# Substitutions in a minibinder against HslV

A phenylalanine juts from a helix of HslV, a subunit of a bacterial ATP-dependent protease, amid a mix of charged and nonpolar side chains. This surface is the target for a 94-residue helical minibinder. All structures here are computed, and each change in binding is a model's assessment of the predicted interface, with nothing measured.

Target sequence: MTRHILEAETRRPSFRSTTVLAVKKDGRVALAGDGQVTFDDTIMKHGASKIRSLYRETVLVGFAGAAADAFSLLERLEEKLEMYKGNLTRSAVELAKDWRTDKVLRKLEAMLLAADMEHILIISGTGDVIEPDDPVAAIGSGGPYALAAAKALIAHSGLDAANIVLEAMKIAAGICIYTNEHITVHELSSKEEA

Starting binder: SREKKILKKLYKLAKKYLEIFKKGELSEEEIVDKIFEDIEELMEEFGIPLDDEDAYFEFLRYFLSFLLIYFDSKEARKLVRVLARRRMEVFRKR

Backbone model:
């Protein structure tokens, strides 16, 4: 018998945050996130913020999945960054190890996209830290669409990192029903500008 | 439905405790303890065992989500931080 037939209960509804994109180009790092938060199949918010600055504004992190769970993971990432003195790669690896092996952290339903001036990393509960070969990464339901658009814009446009993430996210919003056009863009620079 | 009743009660609890938190008359520890007590009472009201850790974790996820999504403010984000840390501590068993 299948699991669905024997299980009397359906999966409980949850709040989900959906799409984040990161691009590094010409010494600039930009992250963009959409504003949509979905509760089960209902849009609950259009202007949610999905990107945070960590470690004295030297690290940008976006999240997808359960927003409440992402806050727990962001706090732990900040603790790792303090412990490892801003080493994002080491901090991400240690977080991913804890996340995979800790029975409580394993219950968390989120993904993180973290970037500093050197690295763009995807951190998940599978224990993997992925650094893409290209300086572009995306997570969430609209992630594949945003990623594909960003790769094309990197290769064929003169846009800077901030405009690439903005335009790629607009394209993803036109395709992904869980991604809206309330897009916020955050940048890292050597002078720490908005 | 049963789920809608649970969510309505969690929404009301989130609103209640955010207002208590804003008043600043109770410590963070006291507020969080009361939140956990009320969530456990709610689980019992609906016949959900307290040792159903997945359900318990999910009730807290809903409570946190209401604070983050519906009642978003500086105070709500601060309460979310404190409560999310406590959620991790409560379910950490060795």
């Amino acid at each position: 018998m299948t699991r669905h037939i024997l299980e009397a209960e359906t999966r409980r509804p949850s709040f989900r945050s959906t799409t984040v994109l990161a691009v590094k180009k010409d010494g600039r790092v930009a992250l963009a996130g959409d504003g949509q938060v979905t509760f089960d199949d209902t849009i609950m918010k259009h202007g949610a913020s999905k990107i945070r600055s960590l470690y004295r504004e030297t690290v940008l992190v976006g999240f997808a999945g359960a927003a409440a769970d992402a806050f727990s993971l962001l706090e732990r990432l900040e603790e790792k960054l303090e412990m490892y003195k801003g080493n994002l790669t080491r901090s991400a690896v240690e977080l991913a190890k804890d996340w995979r092996t800790d029975k409580v952290l394993r219950k968390l339903e989120a993904m993180l996209l973290a970037a500093d001036m050197e690295h763009i990393l995807i951190i998940s509960g599978t224990g993997d830290v992925i650094e893409p070969d290209d300086p572009v990464a995306a997570i969430g339901s609209g992630g594949p669409y945003a990623l594909a658009a960003a790769k094309a814009l990197i290769a064929h446009s003169g846009l800077d990192a901030a405009n690439i993430v903005l335009e790629a996210m607009k394209i993803a919003a036109g395709i992904c029903i869980y991604t809206n056009e309330h897009i916020t863009v955050h940048e890292l620079s050597s002078k720490e500008e908005a | 439905s049963r789920e809608k009743k649970i969510l309505k009660k969690l929404y009301k609890l989130a609103k209640k405790y955010l207002e208590i938190f804003k008043k600043g008359e109770l410590s963070e520890e006291e507020i969080v303890d009361k939140i956990f007590e009320d969530i456990e009472e709610l689980m019992e009201e609906f016949g959900i065992p307290l040792d159903d850790e997945d359900a318990y974790f999910e009730f807290l996820r809903y409570f946190l989500s209401f604070l983050l999504i519906y009642f978003d403010s500086k105070e709500a984000r601060k309460l979310v931080r404190v409560l999310a840390r406590r959620r991790m501590e409560v379910f950490r068993k060795r």

Target residues are always identified as such; all others belong to the binder. At the start, binder helix 1 touches target P13 and F39. Helix 3 runs past target F15, M44, A68 and D69, while helix 4 reaches target D102 and V104. These two helices both meet the phenylalanine, target F71. Each mutant is made from the best design so far, called the parent, and compared with it.

1. What does R94K do at the binder's tail? Predicted binding is about the same, so the parent stays. The arginine has no steady partner, and the lysine only grazes target K103. Exchanging positive side chains at the rim seems to matter little.

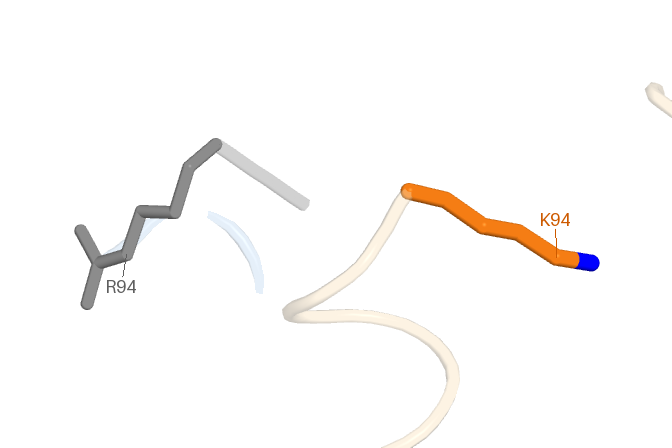
R94K, with the old binder laid onto the new pose, the old side chain gray and the new one orange; target residues, blue in close-ups, are too distant to be drawn here. Here and below, any dashes link polar atoms that lie close in one sampled model; the text follows the consensus of the predictions, so the two can differ.

2. How does Y62I in helix 3 fare together with R92Y in helix 4? The mutant is a comparable predicted binder and is not kept. Position 62 gives up a hydrogen bond to the backbone of target P13 and rests against target F15 and F39. Position 92 trades a salt bridge with target D102 for a hydrogen bond and meets target V104. Both substitutions could be neutral, or they could cancel.

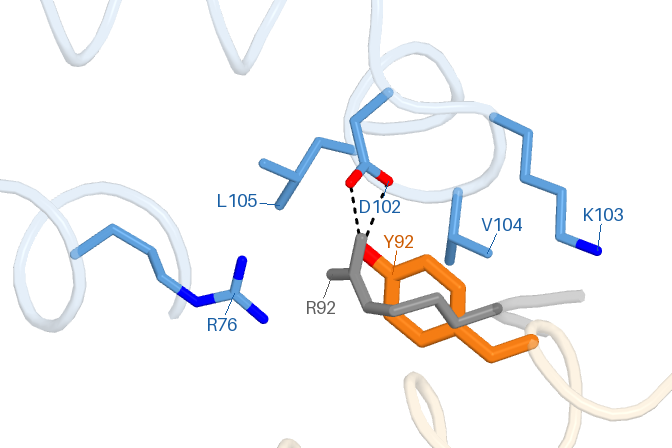
R92Y beside target R76, D102, K103, V104 and L105.

3. What about I69D in helix 3 with M88F in helix 4? This is a better predicted binder and becomes the parent. F88 keeps the methionine's contacts with target V104 and L105 and extends to target S72 and L108, perhaps filling this largely nonpolar patch more fully. Binder position 69 stops leaning on target F15 and K45 and instead forms a backbone hydrogen bond with that lysine. Nearby, S65 gains a hydrogen bond to the backbone of target A68. Either substitution could account for the gain.

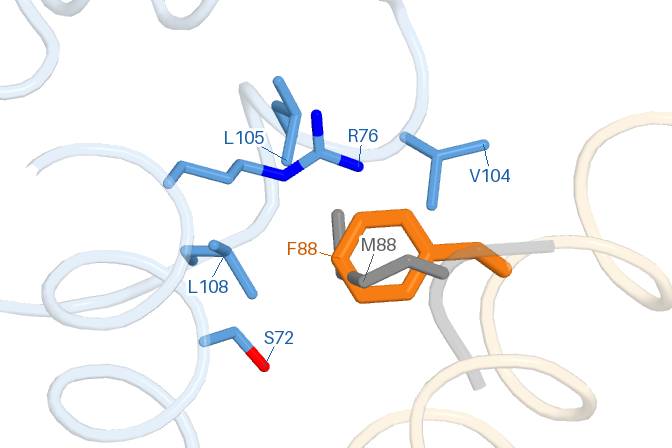
M88F among target S72, R76, V104, L105 and L108.

4. Does F88I, at the same helix 4 position, change anything? Predicted binding holds about level, and F88 stays. Isoleucine still touches target V104 and L108, though no longer target S72 or L105, and salt bridges appear from D72 to target K45 and from R85 to target E75. The ring appears dispensable when another nonpolar group replaces it, although the new bridges may be compensating.

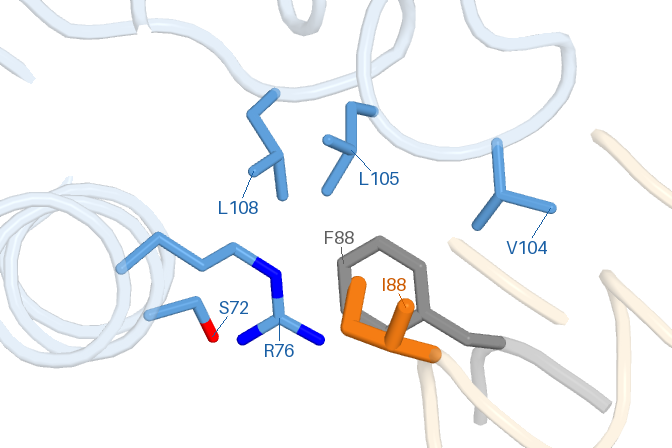
F88I with target S72, R76, V104, L105 and L108.

5. What happens with F57E in helix 3 and R81Y in helix 4? The result is a far poorer predicted binder and is dropped. In the parent, F57 nestles against target V104, K107 and L108, while R81 touches target F71 and pairs with target E75. The mutant cannot be placed reliably, so its contacts are unknown. Putting a charge into a nonpolar patch and removing a salt bridge are both plausible costs.

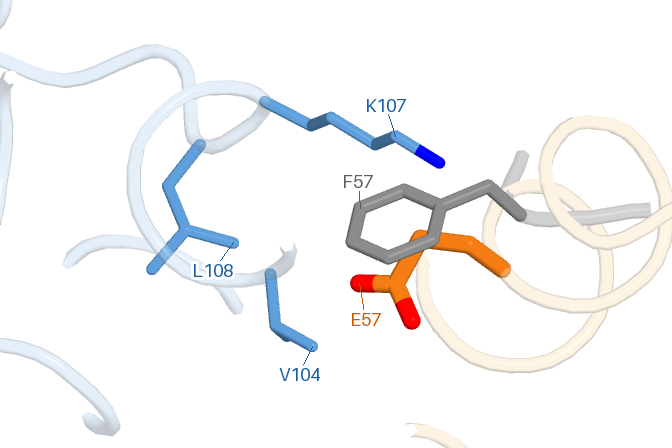
F57E with target V104, K107 and L108.

6. What comes of adding a hydroxyl to helix 4 through A84S? It gives a better predicted binder, which takes over as parent. Alanine and serine alike only brush target S72, so the contacts do not explain the gain.

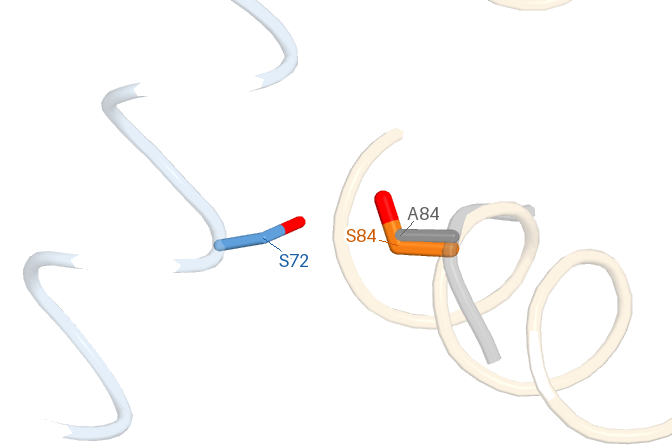
A84S next to target S72.

7. How does helix 3 take R61N with S65I? This mutant is a much poorer predicted binder, and the parent stands. R61 forms salt bridges with target D69 and E109 and a hydrogen bond to the backbone of target K107, while S65 bonds to the backbone of target A68. The mutant has no dependable modelled position. Asparagine lacks arginine's reach and charge, and isoleucine puts bulk in place of a hydroxyl, so either could disrupt this polar network.

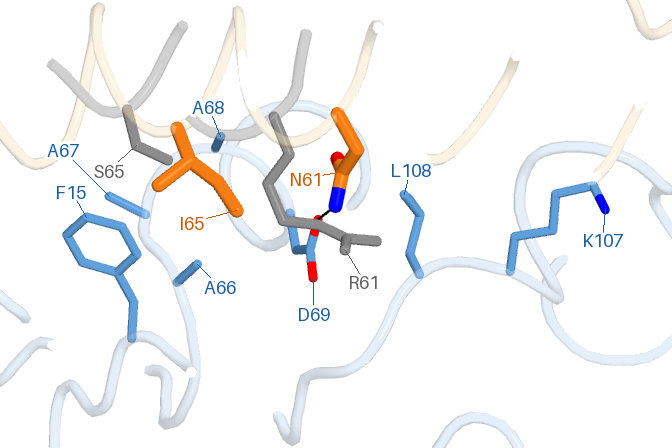
R61N and S65I near target F15, A68, D69 and K107.

8. Where do E3V in helix 1 and R77Y in helix 4 lead? They yield a poorer predicted binder, so neither is retained. Position 3 still touches target P13, and position 77 still touches target F71. Tyrosine removes a positive charge near target R52, which might seem helpful, but R81 also loses its close fit against target E75. That loss may contribute, though the cause remains unclear.

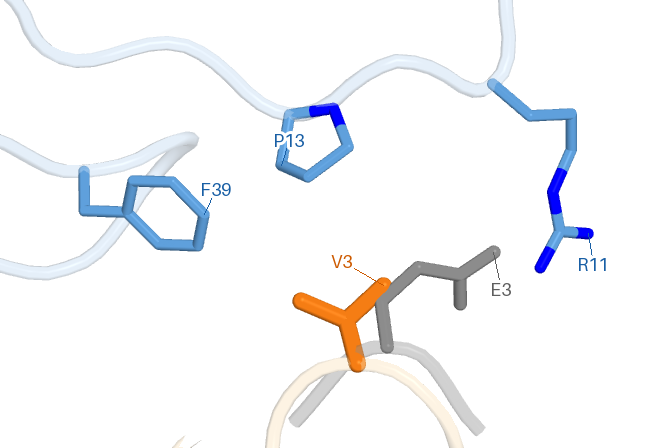
E3V beside target R11, P13 and F39.

9. What does R92Y do on its own? The mutant is a better predicted binder and is the new parent. Arginine pairs with target D102 but sits near the like charge of target R76. Tyrosine hydrogen-bonds to target D102, lies against it and target V104, and makes a backbone hydrogen bond with target K103. Less repulsion and a closer fit probably outweigh the lost bridge. In mutant 2, Y62I or the different parent may have masked this benefit.

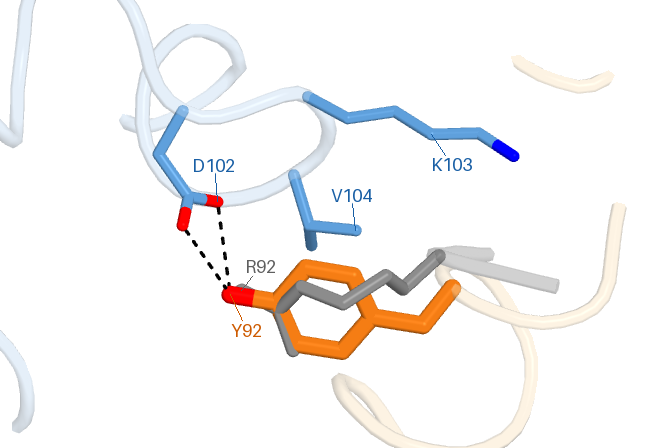
R92Y with target D102, K103 and V104.

10. Does K4H in helix 1 make a difference? The predicted binder is neither better nor poorer, so K4 remains. Lysine skims target D41 and T42, whereas histidine forms a hydrogen bond to the threonine. Such a bond at the edge may gain little because it replaces bonds to water.

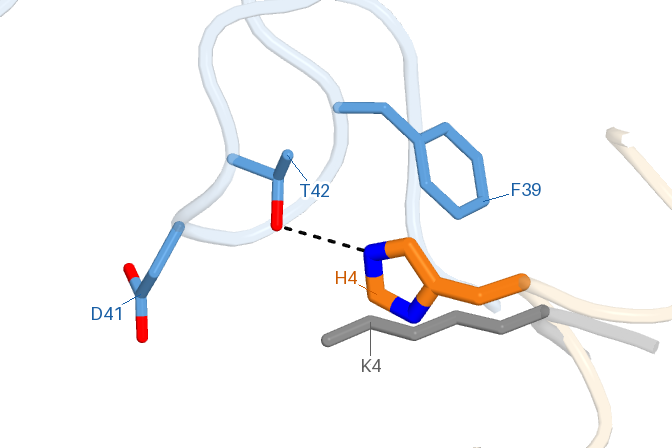
K4H near target F39, D41 and T42.

11. What follows from L64V and F66V, both in helix 3? A far poorer predicted binder results, and it is set aside. V64 still meets target A68, but V66 loses the phenylalanine's contact with target M44 and scarcely reaches target F15. R61 also loses its contact with target A66 and its bond to the backbone of target K107. The shorter, beta-branched valines may seat the helix less well, and they favor helical structure less, but their effects cannot be separated.

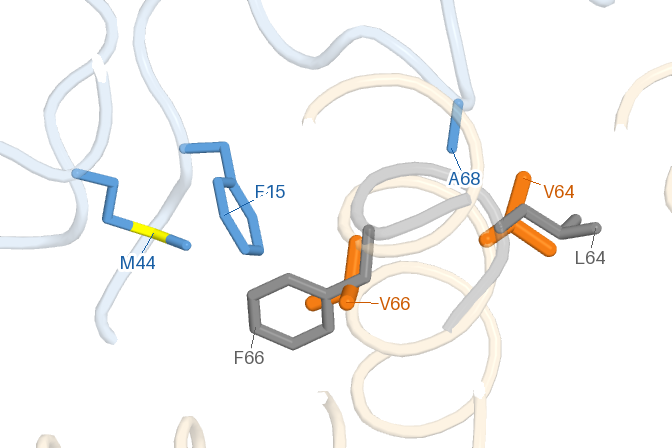
L64V and F66V with target F15, M44 and A68.

12. How about I35V in helix 2 with E58N in helix 3? The pair makes a better predicted binder, and both are carried forward. Position 35 has no steady target contact before or after. E58 lies near the like charge of target E109, while neutral N58 just grazes target R12. Relief of repulsion is a reasonable explanation, although an indirect effect of V35 is possible.

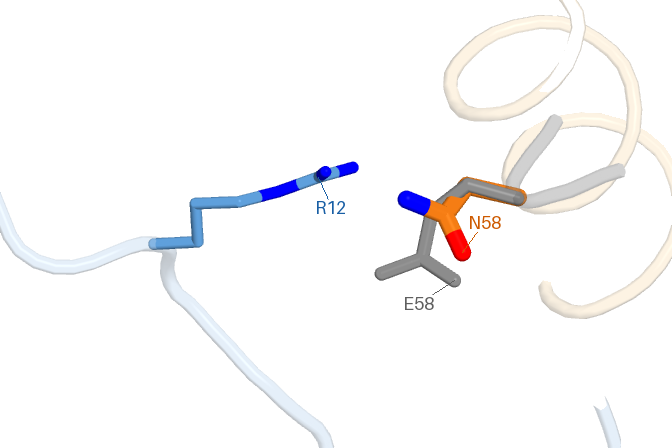
E58N beside target R12.

13. What if helix 4 receives F88R and Y92R? The mutant is a much poorer predicted binder and goes no further. F88 spans target S72, R76, V104, L105 and L108, whereas R88 retains only the valine. R92 loses the tyrosine's hydrogen bonds and hardly reaches target K103 and V104. R87 also parts from target D69, and F91 from target V104. Y92R undoes an earlier gain, and a charge at position 88 probably suits the nonpolar patch badly.

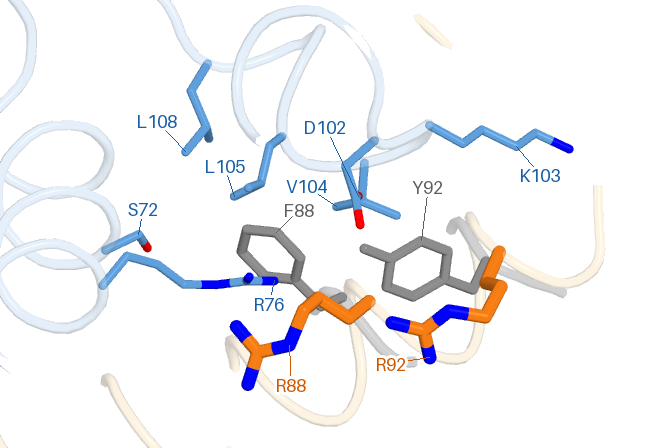
F88R and Y92R facing target R76, D102, K103, V104, L105 and L108.

14. What is the effect of R61H with L68E in helix 3? This is a far poorer predicted binder, leaving the parent in place. H61 hydrogen-bonds to target D69 but lacks the arginine's salt bridges. E68 stays against target A67 and F71, bringing a charge to a nonpolar surface. The binder shifts, with L64 and S65 losing their hold on target A68. Either substitution could drive that movement.

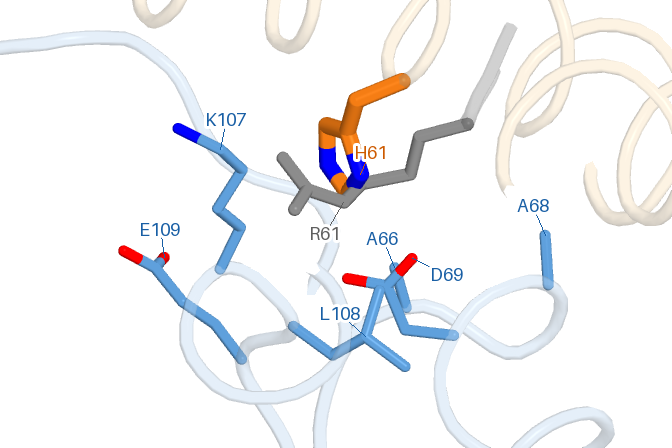
R61H among target A66, A68, D69, K107, L108 and E109.

15. How does the tail respond to R94V? Predicted binding is essentially unchanged, and R94 is kept. The arginine now brushes target K103, and valine makes a backbone hydrogen bond with it. Together with mutant 1, this suggests that the terminal side chain contributes little.

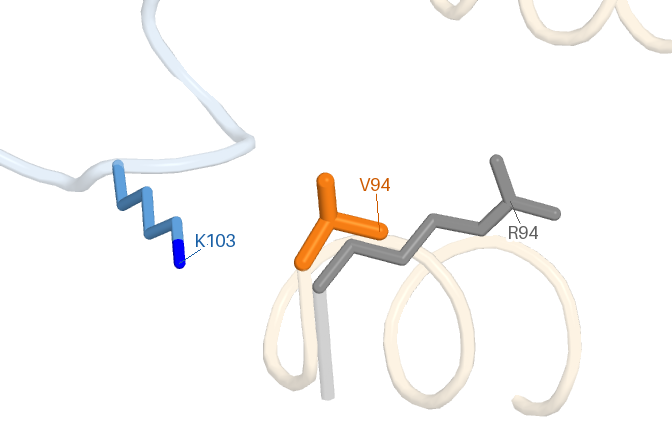
R94V next to target K103.

16. What do F66M and Y70E do in helix 3? They give a similar predicted binder, so the parent is unchanged. Methionine preserves the contact with target M44 that valine loses in mutant 11, suggesting that reach matters more than a ring. E70 gives up the tyrosine's bond to the backbone of target M44 and only skims target M44 and K45. New contacts from Y62 to target P13 and from S65 to target F15 may offset this.

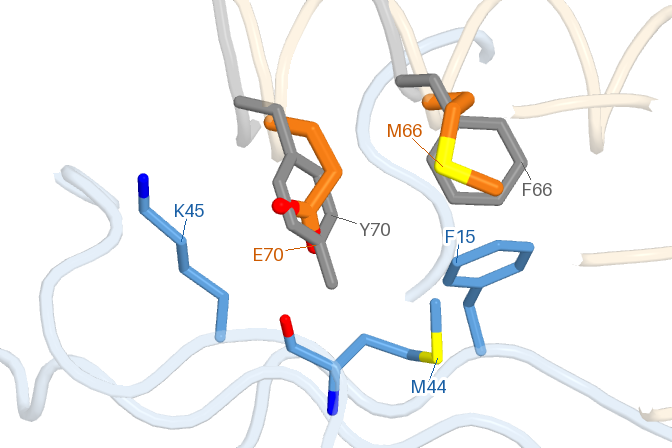
Y70E and F66M near target F15, M44 and K45.

17. And Y70F alone? This mutant is about as good a predicted binder as the parent, which stays. The ring still rests on target M44 and K45, but the hydroxyl's bond to the target backbone is gone. That bond therefore seems to add little.

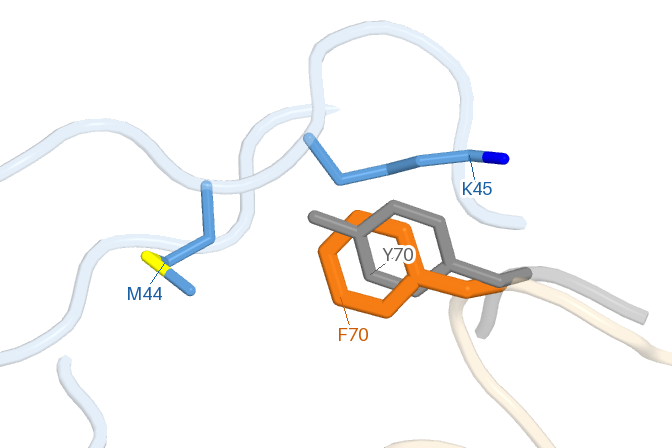
Y70F beside target M44 and K45.

18. What does moving a side-chain branch through L68I do in helix 3? It produces a poorer predicted binder, so L68 remains. Both isomers touch target A67 and F71, but with isoleucine present, R81 loses its contact with target F71. The fit around this ring appears to depend on shape as well as nonpolar character.

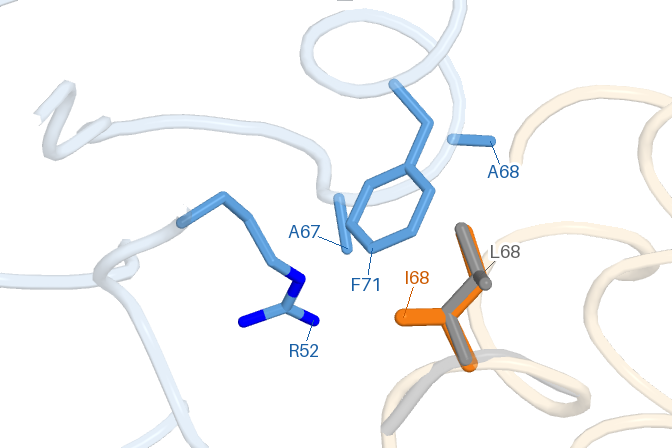
L68I with target R52, A67, A68 and F71.

The best design overall is mutant 12, a far better predicted binder than the start, with a confidently modelled interface. It carries I35V, E58N, I69D, A84S, M88F and R92Y.

Final binder: SREKKILKKLYKLAKKYLEIFKKGELSEEEIVDKVFEDIEELMEEFGIPLDDEDAYFNFLRYFLSFLLDYFDSKEARKLVRVLSRRRFEVFYKR

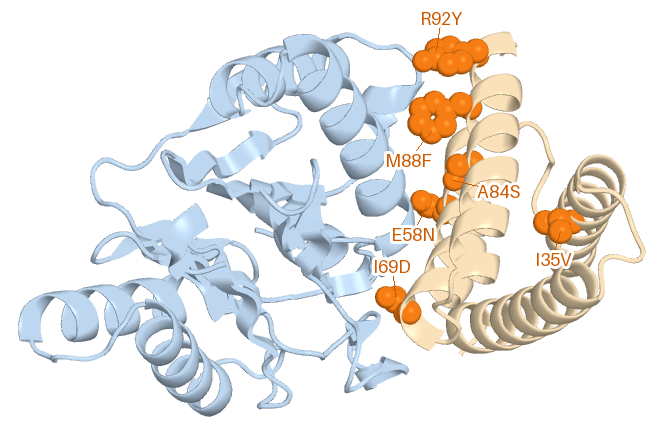
The whole final complex, with the target pale blue, the binder pale orange and the side chains that differ from the start as orange spheres.

The predictions favor a binder whose helices 3 and 4 cover the target's nonpolar patches and match the charges between them. The patch around target V104 and L108 takes F57 and a sizeable nonpolar residue at position 88, either phenylalanine or isoleucine. At its edge, tyrosine is preferred to arginine at position 92. Target F71 is surrounded by L68, R77, V80 and R81, with leucine favored over isoleucine at position 68. Target M44 accepts phenylalanine or methionine at position 66.

Between the patches, the models favor keeping the long, positive R61 against target D69 and E109, and L64 and the small, polar S65 beside target A68, although this evidence comes from paired substitutions. Serine is preferred to alanine at position 84 for no evident reason, and a neutral residue at position 58 may help. Positions 4, 70 and 94 tolerate the replacements tried. The predictions argue against placing charges on the nonpolar patches, shortening the central side chains of helix 3, or counting on an extra hydrogen bond at the rim to improve a design.